Side chains at the interface of a minibinder and ribosomal protein uL23

The starting design is a 69-residue minibinder that lays its first helix across archaeal large ribosomal subunit protein uL23, with support from its second helix. The structures here are computed, not measured, so read every effect on binding as a prediction.

Target: MEKKARPASVWGAKKSAGRAAGRAETSSSFDPYAVLKAPLSTEKSIRQIEFENKLVFAVDRSATKRDVKRAVEQLFKVKVAAVNIQNAFQGTKRAYVRLASGSLASDVSADLGLI

Starting design: SPEEERDRAIIEAFFKMWFRLLRMLARLRRAGPSPEVRRLIREIRRALERLDRAYEEFRRAVEERRRNQ

Folding the sequences together gives this model.
Amino acid sequence: MEKKARPASVWGAKKSAGRAAGRAETSSSFDPYAVLKAPLSTEKSIRQIEFENKLVFAVDRSATKRDVKRAVEQLFKVKVAAVNIQNAFQGTKRAYVRLASGSLASDVSADLGLI
Amino acid sequence: SPEEERDRAIIEAFFKMWFRLLRMLARLRRAGPSPEVRRLIREIRRALERLDRAYEEFRRAVEERRRNQ
């Protein structure tokens, strides 16, 4: 029973100037890259990917679990099963994103621009 | 600005490359153990580590530039 995320942060991006951000959506102004700041590829994070089917991201301080799920699903065309947020010192925030079983290794066409 | 457009494009390319490497890793892990699969997994892990360092350097440089503008 998966509910639609509540995109409470959709209104955070005011249109103050016609900046060419390259990802301006006219209707939603949701930007996955405003949520996901960096993928983490440390040895620990790679093990989580391999054995726990989890991606790890550094995320924006204001990001919610729903923001992260929406961003990951939109960018990578995968199904997210769960998101856990870890607040770190100094305002850094990490998201641990567990994908649905088999979603990362999916046999979706490799030529969708992701491979 | 042209710099910001370039920065954004670079960020997008990093995420795409990172995810592509992760998918390769996940598919190899499901292929079962063999010397060739183990070698490819090591190569992908090394590529991910290099990508991680390159991205950190890029992000640091972008932050420094924005602070000085």

At the center, binder Phe15, Trp18 and Phe19 cover a largely hydrophobic patch that includes target Pro39, Phe57 and Phe76. On either side, binder Arg8 and Arg45 form salt bridges with target Asp31 and Glu50, respectively. Each trial makes replacements in the parent, the best binder so far.

How do p.Phe15Leu, p.Ile41Val and p.Glu49Ile rate? Very harmful to predicted binding. In the first helix, Leu15 keeps target Tyr33 and Pro39 and picks up Phe76, but loses Leu36 through Ala38 and Phe57. The other two sit in the second helix and only graze the target, so the missing ring is the likeliest cause.

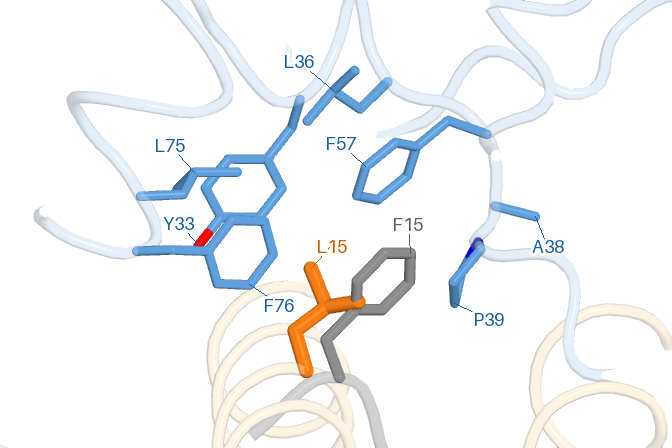
Binder p.Phe15Leu, with the old side chain gray, the new one orange, and target residues including Tyr33, Pro39 and Phe57 blue. Here and below, any dashes link polar atoms that lie close in one sampled model; the description keeps to bonds found in a majority of the models.

Do p.Phe19Val, p.Leu25His and p.Arg29Val affect binding? They seem to: modeled binding weakens sharply. Along the first helix, Val19 keeps target Phe76 but falls short of Val78 and Leu104. Binder Val29 loses arginine's hydrogen bond to the target Glu50 backbone, while His25 adds contact with target Ile46. Either shortened side chain could be responsible.

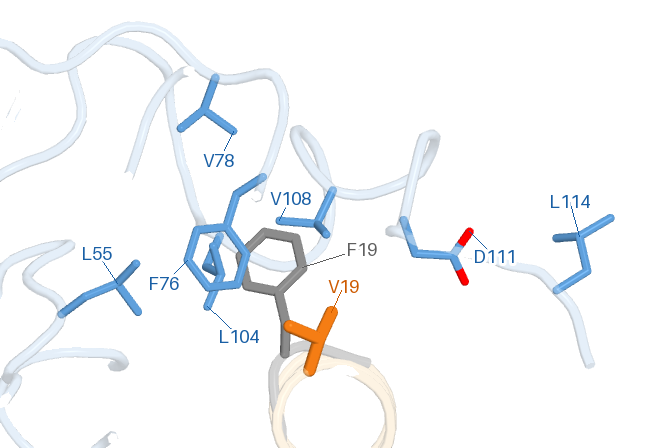
Binder p.Phe19Val beside target Phe76, Val78 and Leu104.

Would p.Arg8Tyr and p.Leu25Ile make the binder better? Probably not; the prediction is worse. Tyr8 still rests against target Tyr33 but has no charge to pair with Asp31. Binder Ile25 adds target Ile46, and the pose shifts. The lost salt bridge may outweigh the added packing.

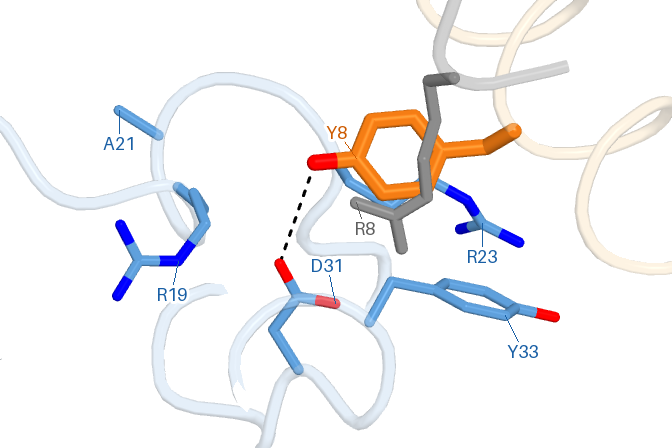
Binder p.Arg8Tyr near target Asp31 and Tyr33.

Are p.Glu4Met and p.Phe19Ile an upgrade over the parent? No, they are a steep predicted downgrade. Binder position 4 has no lasting contact either way, and Ile19 holds only target Phe76. The binder shifts, and its Trp18 loses target Ser41, Leu55 and Phe57. Hydrophobicity without the ring's reach seems insufficient at position 19.

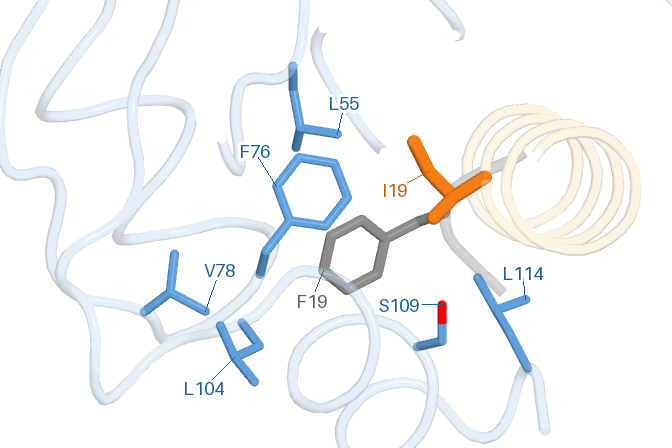
Binder p.Phe19Ile with target Phe76, Val78 and Leu104.

Do p.Glu4Asp, p.Trp18Leu and p.Leu25His sacrifice binding strength? Yes, much of the computed strength goes. Trp18 spans target Pro39, Leu55, Phe57 and Phe76 and hydrogen-bonds to Ser41; leucine, smaller and without a side-chain donor, keeps only Pro39. Binder Asp4 stays off the target and His25 adds target Ile46, so suspicion falls on the lost indole ring.

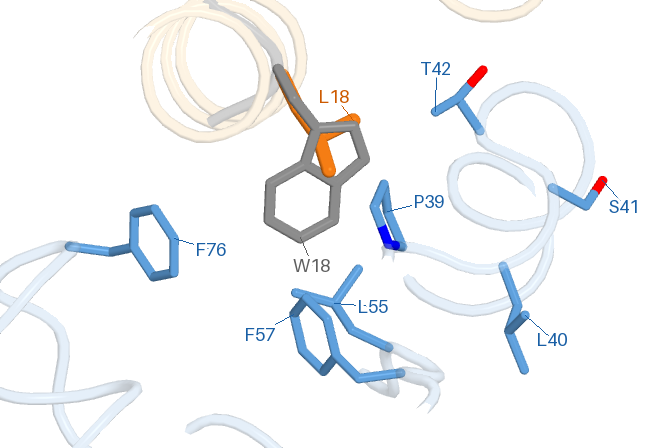
Binder p.Trp18Leu among target Pro39, Ser41, Leu55 and Phe57.

How should p.Phe15Ile and p.Arg27Asn be rated? Most likely very harmful: no reliable bound arrangement is predicted. In the parent, Phe15 fills the central patch and Arg27 hydrogen-bonds to the target Ser106 backbone. Either could matter, but there are no trustworthy new contacts to compare.

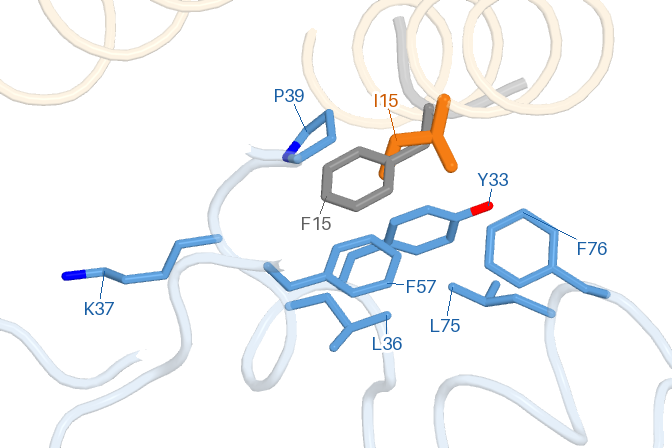
Binder p.Phe15Ile with target Tyr33, Pro39 and Phe57.

Do p.Glu4Met and p.Leu25Val change how the binder binds? Apparently so: predicted binding weakens. Met4 remains outside the interface, and Val25 still meets target Glu50. However, binder Arg45 loses its salt bridge to that glutamate and binder Phe15 loses target Lys37, suggesting an indirect cost.

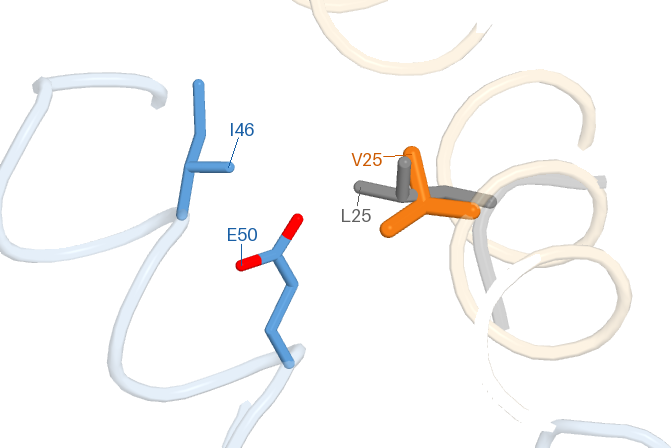
Binder p.Leu25Val beside target Ile46 and Glu50.

Would p.Glu5Ala and p.Ala26Leu improve the binder? Probably, yes; predicted binding is better, and both pass into the new parent. Binder position 5 has no steady contact, while position 26, late in the first helix, trades target Leu104 and Ala105 for Glu50 and Ser106. The pose shifts: binder Phe14 gains target Pro39, and Trp18 settles against target Leu40 and Ser41 but loses its hydrogen bond. The bulkier leucine may favor this new seating.

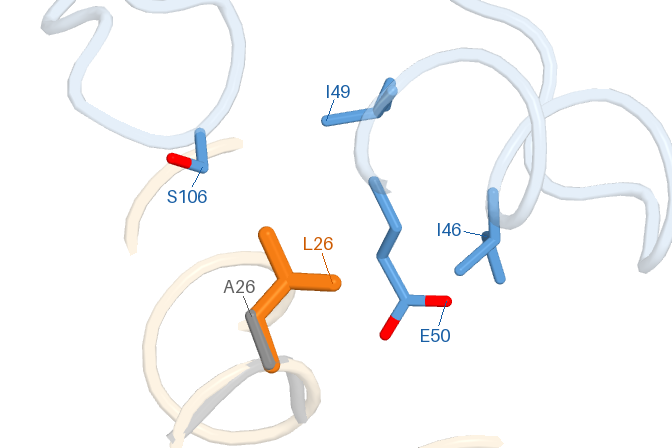
Binder p.Ala26Leu near target Glu50 and Ser106, with the old binder laid onto the new pose.

Are p.Trp18Phe and p.Leu51Asn an upgrade on this parent? No, they are a large downgrade in modeled binding. Phe18 keeps target Pro39 and gains Phe57 but leaves Leu40 and Ser41 as the binder moves. Binder position 51 has no steady target contact, though a polar residue there could disturb packing between the helices. Both replacements may contribute.

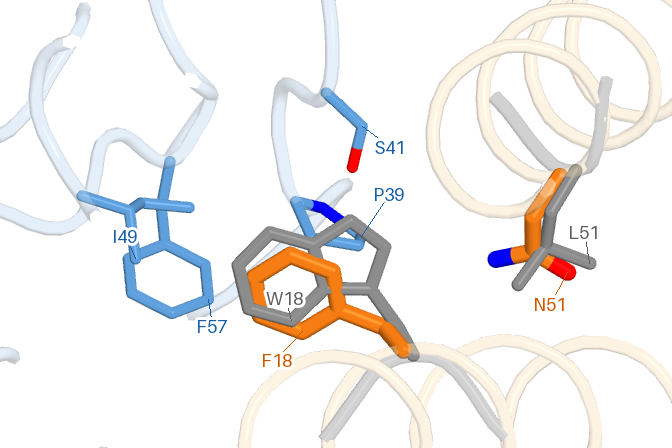
Binder p.Trp18Phe and p.Leu51Asn with target Pro39, Ser41 and Phe57, the old binder overlaid on the new pose.

Do p.Arg8Lys, p.Trp18Leu and p.Arg45Glu cost binding strength? Yes, the predicted loss is severe, with no dependable pose. Lys8 retains the charge that pairs with target Asp31 in the parent, but Leu18 removes the indole, and Glu45 reverses a charge that now pairs with target Glu43. Lost packing and repulsion are both plausible.

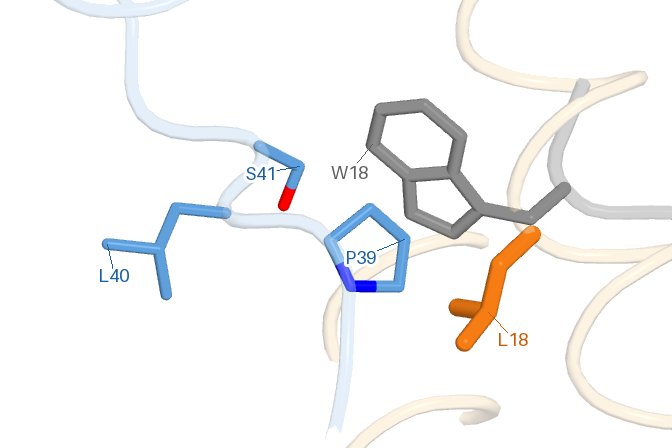
Binder p.Trp18Leu with target Pro39, Leu40 and Ser41.

How do p.Arg8Lys, p.Phe19Pro and p.Arg59Tyr rate? Very harmful, by prediction. Pro19 keeps only target Phe76 from a patch that includes Pro39, Phe57 and Val108, and proline tends to disrupt helices. Binder Lys8 merely brushes target Asp31, while Tyr59 loses hydrogen bonds to the backbone of target Tyr33 and Lys37. All three could hurt.

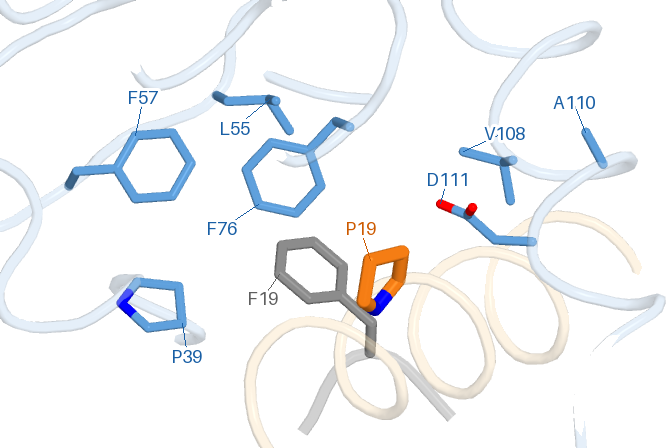
Binder p.Phe19Pro among target Pro39, Phe57, Phe76 and Val108.

Do p.Glu3Gln, p.Leu22Val and p.Arg30Ala affect binding? They seem to: predicted binding improves, and all three join the parent. Binder positions 3 and 30 lack steady contacts, and Val22 only skims target Ile46 and Ile49, where leucine presses against Ile49. These local contacts do not explain the gain. The smaller residue may let neighbors settle, since binder Phe15 gains target Phe57 and Phe76, and binder Trp18 recovers its hydrogen bond to target Ser41.

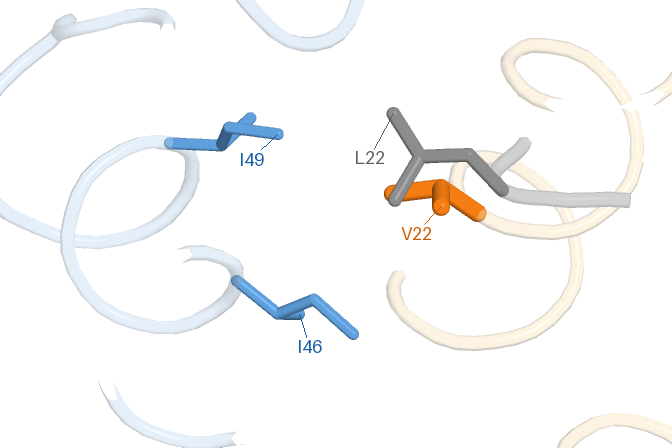
Binder p.Leu22Val beside target Ile46 and Ile49.

Would p.Phe15Ile and p.Leu25Phe make a better binder? Probably not; it looks far worse in the model. Ile15 retains only target Tyr33, abandoning the rest of the central patch, while Phe25 meets target Ile46 just as leucine does. This again points to a need for the broad ring at binder position 15.

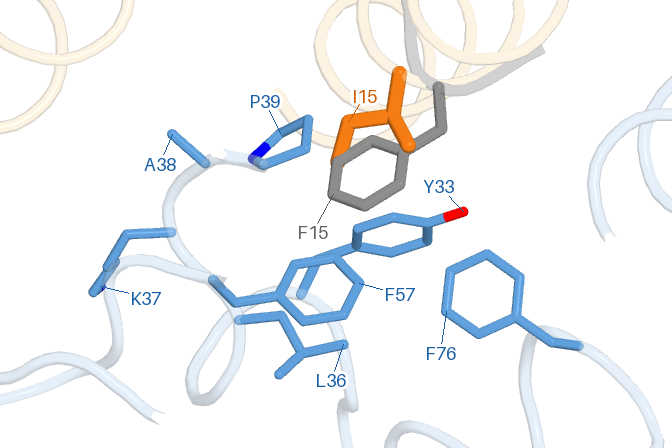
Binder p.Phe15Ile among target Tyr33, Pro39, Phe57 and Phe76.

Are p.Arg59Trp and p.Glu63Tyr an upgrade? No, they are a sideways move in predicted binding, and the parent stays. Late in the second helix, Trp59 gives up arginine's contact with target Lys37, and neither new ring finds a steady partner. That contact appears dispensable.

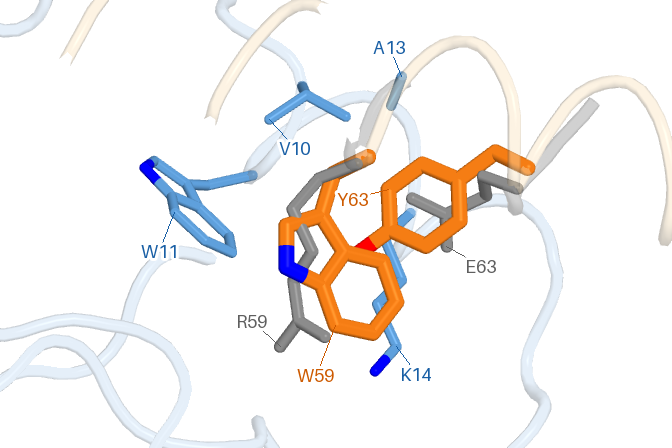
Binder p.Arg59Trp and p.Glu63Tyr with target Val10, Trp11, Ala13 and Lys14, the old binder laid onto the new pose.

Do p.Arg29Gln and p.Arg59Met sacrifice strength? No, computed strength is roughly preserved, though the parent is retained. In a shifted pose, Gln29 exchanges salt bridges with target Glu43 and Glu50 for a hydrogen bond and packing with Glu50, and Met59 leaves target Lys37. The neutral polar contact may compensate, as may repacking of binder Trp18.

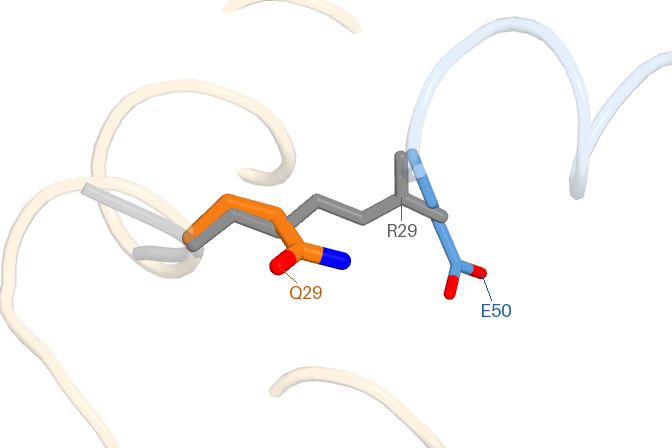
Binder p.Arg29Gln beside target Glu50, with the old binder overlaid on the new pose.

How should p.Phe15His, p.Phe19Asn and p.Arg59Lys be rated? Most likely very harmful, with no convincing complex predicted. Because binder position 59 tolerates other replacements in this parent, the probable cause is putting polar side chains where two phenylalanines cover target Phe57 and Phe76.

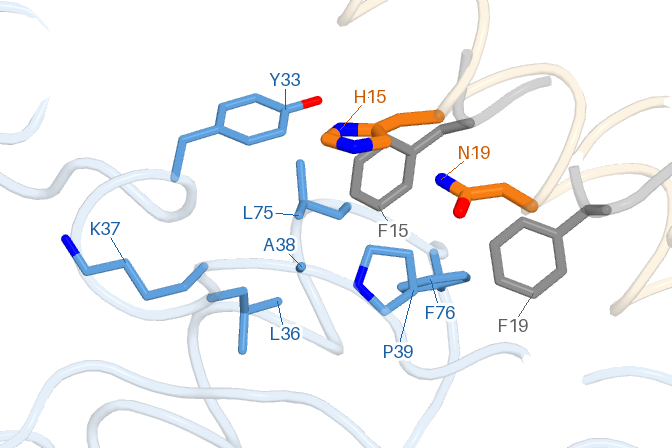
Binder p.Phe15His and p.Phe19Asn with target Tyr33, Pro39 and Phe76.

The best design overall carries p.Glu3Gln, p.Glu5Ala, p.Leu22Val, p.Ala26Leu and p.Arg30Ala, and is predicted to bind far better than the start.

Final design: SPQEARDRAIIEAFFKMWFRLVRMLLRLRAAGPSPEVRRLIREIRRALERLDRAYEEFRRAVEERRRNQ

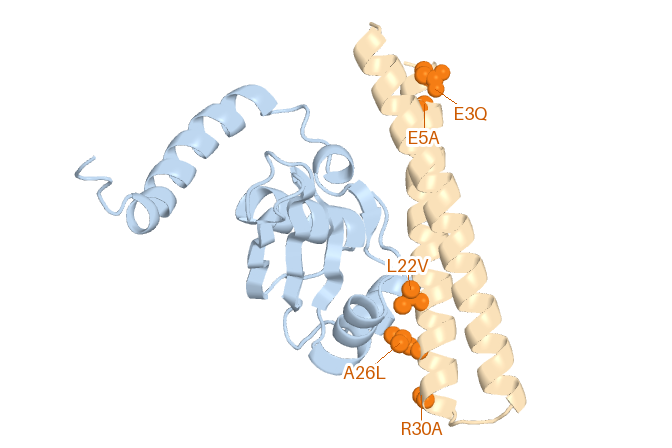
The whole final complex, with the target pale blue, the binder pale orange, and side chains that differ from the start as orange spheres.

The predictions favor an aromatic core on the binder's first helix: phenylalanines at 15 and 19 over target Phe57 and Phe76, and tryptophan at 18 against target Pro39 and Ser41. Nearby, they favor valine at binder position 22 and leucine at 26, though neither is tested alone. Around this core, binder Arg8, Arg29 and Arg45 meet the acidic target residues Asp31, Glu43 and Glu50, with glutamine apparently acceptable at 29. Binder Asp52 and Tyr55, never varied, add hydrogen bonds, while position 59 is permissive. The predictions argue against removing the positive charges at binder positions 8 and 45 and, most consistently, against smaller, more polar or helix-breaking residues at 15, 18 and 19.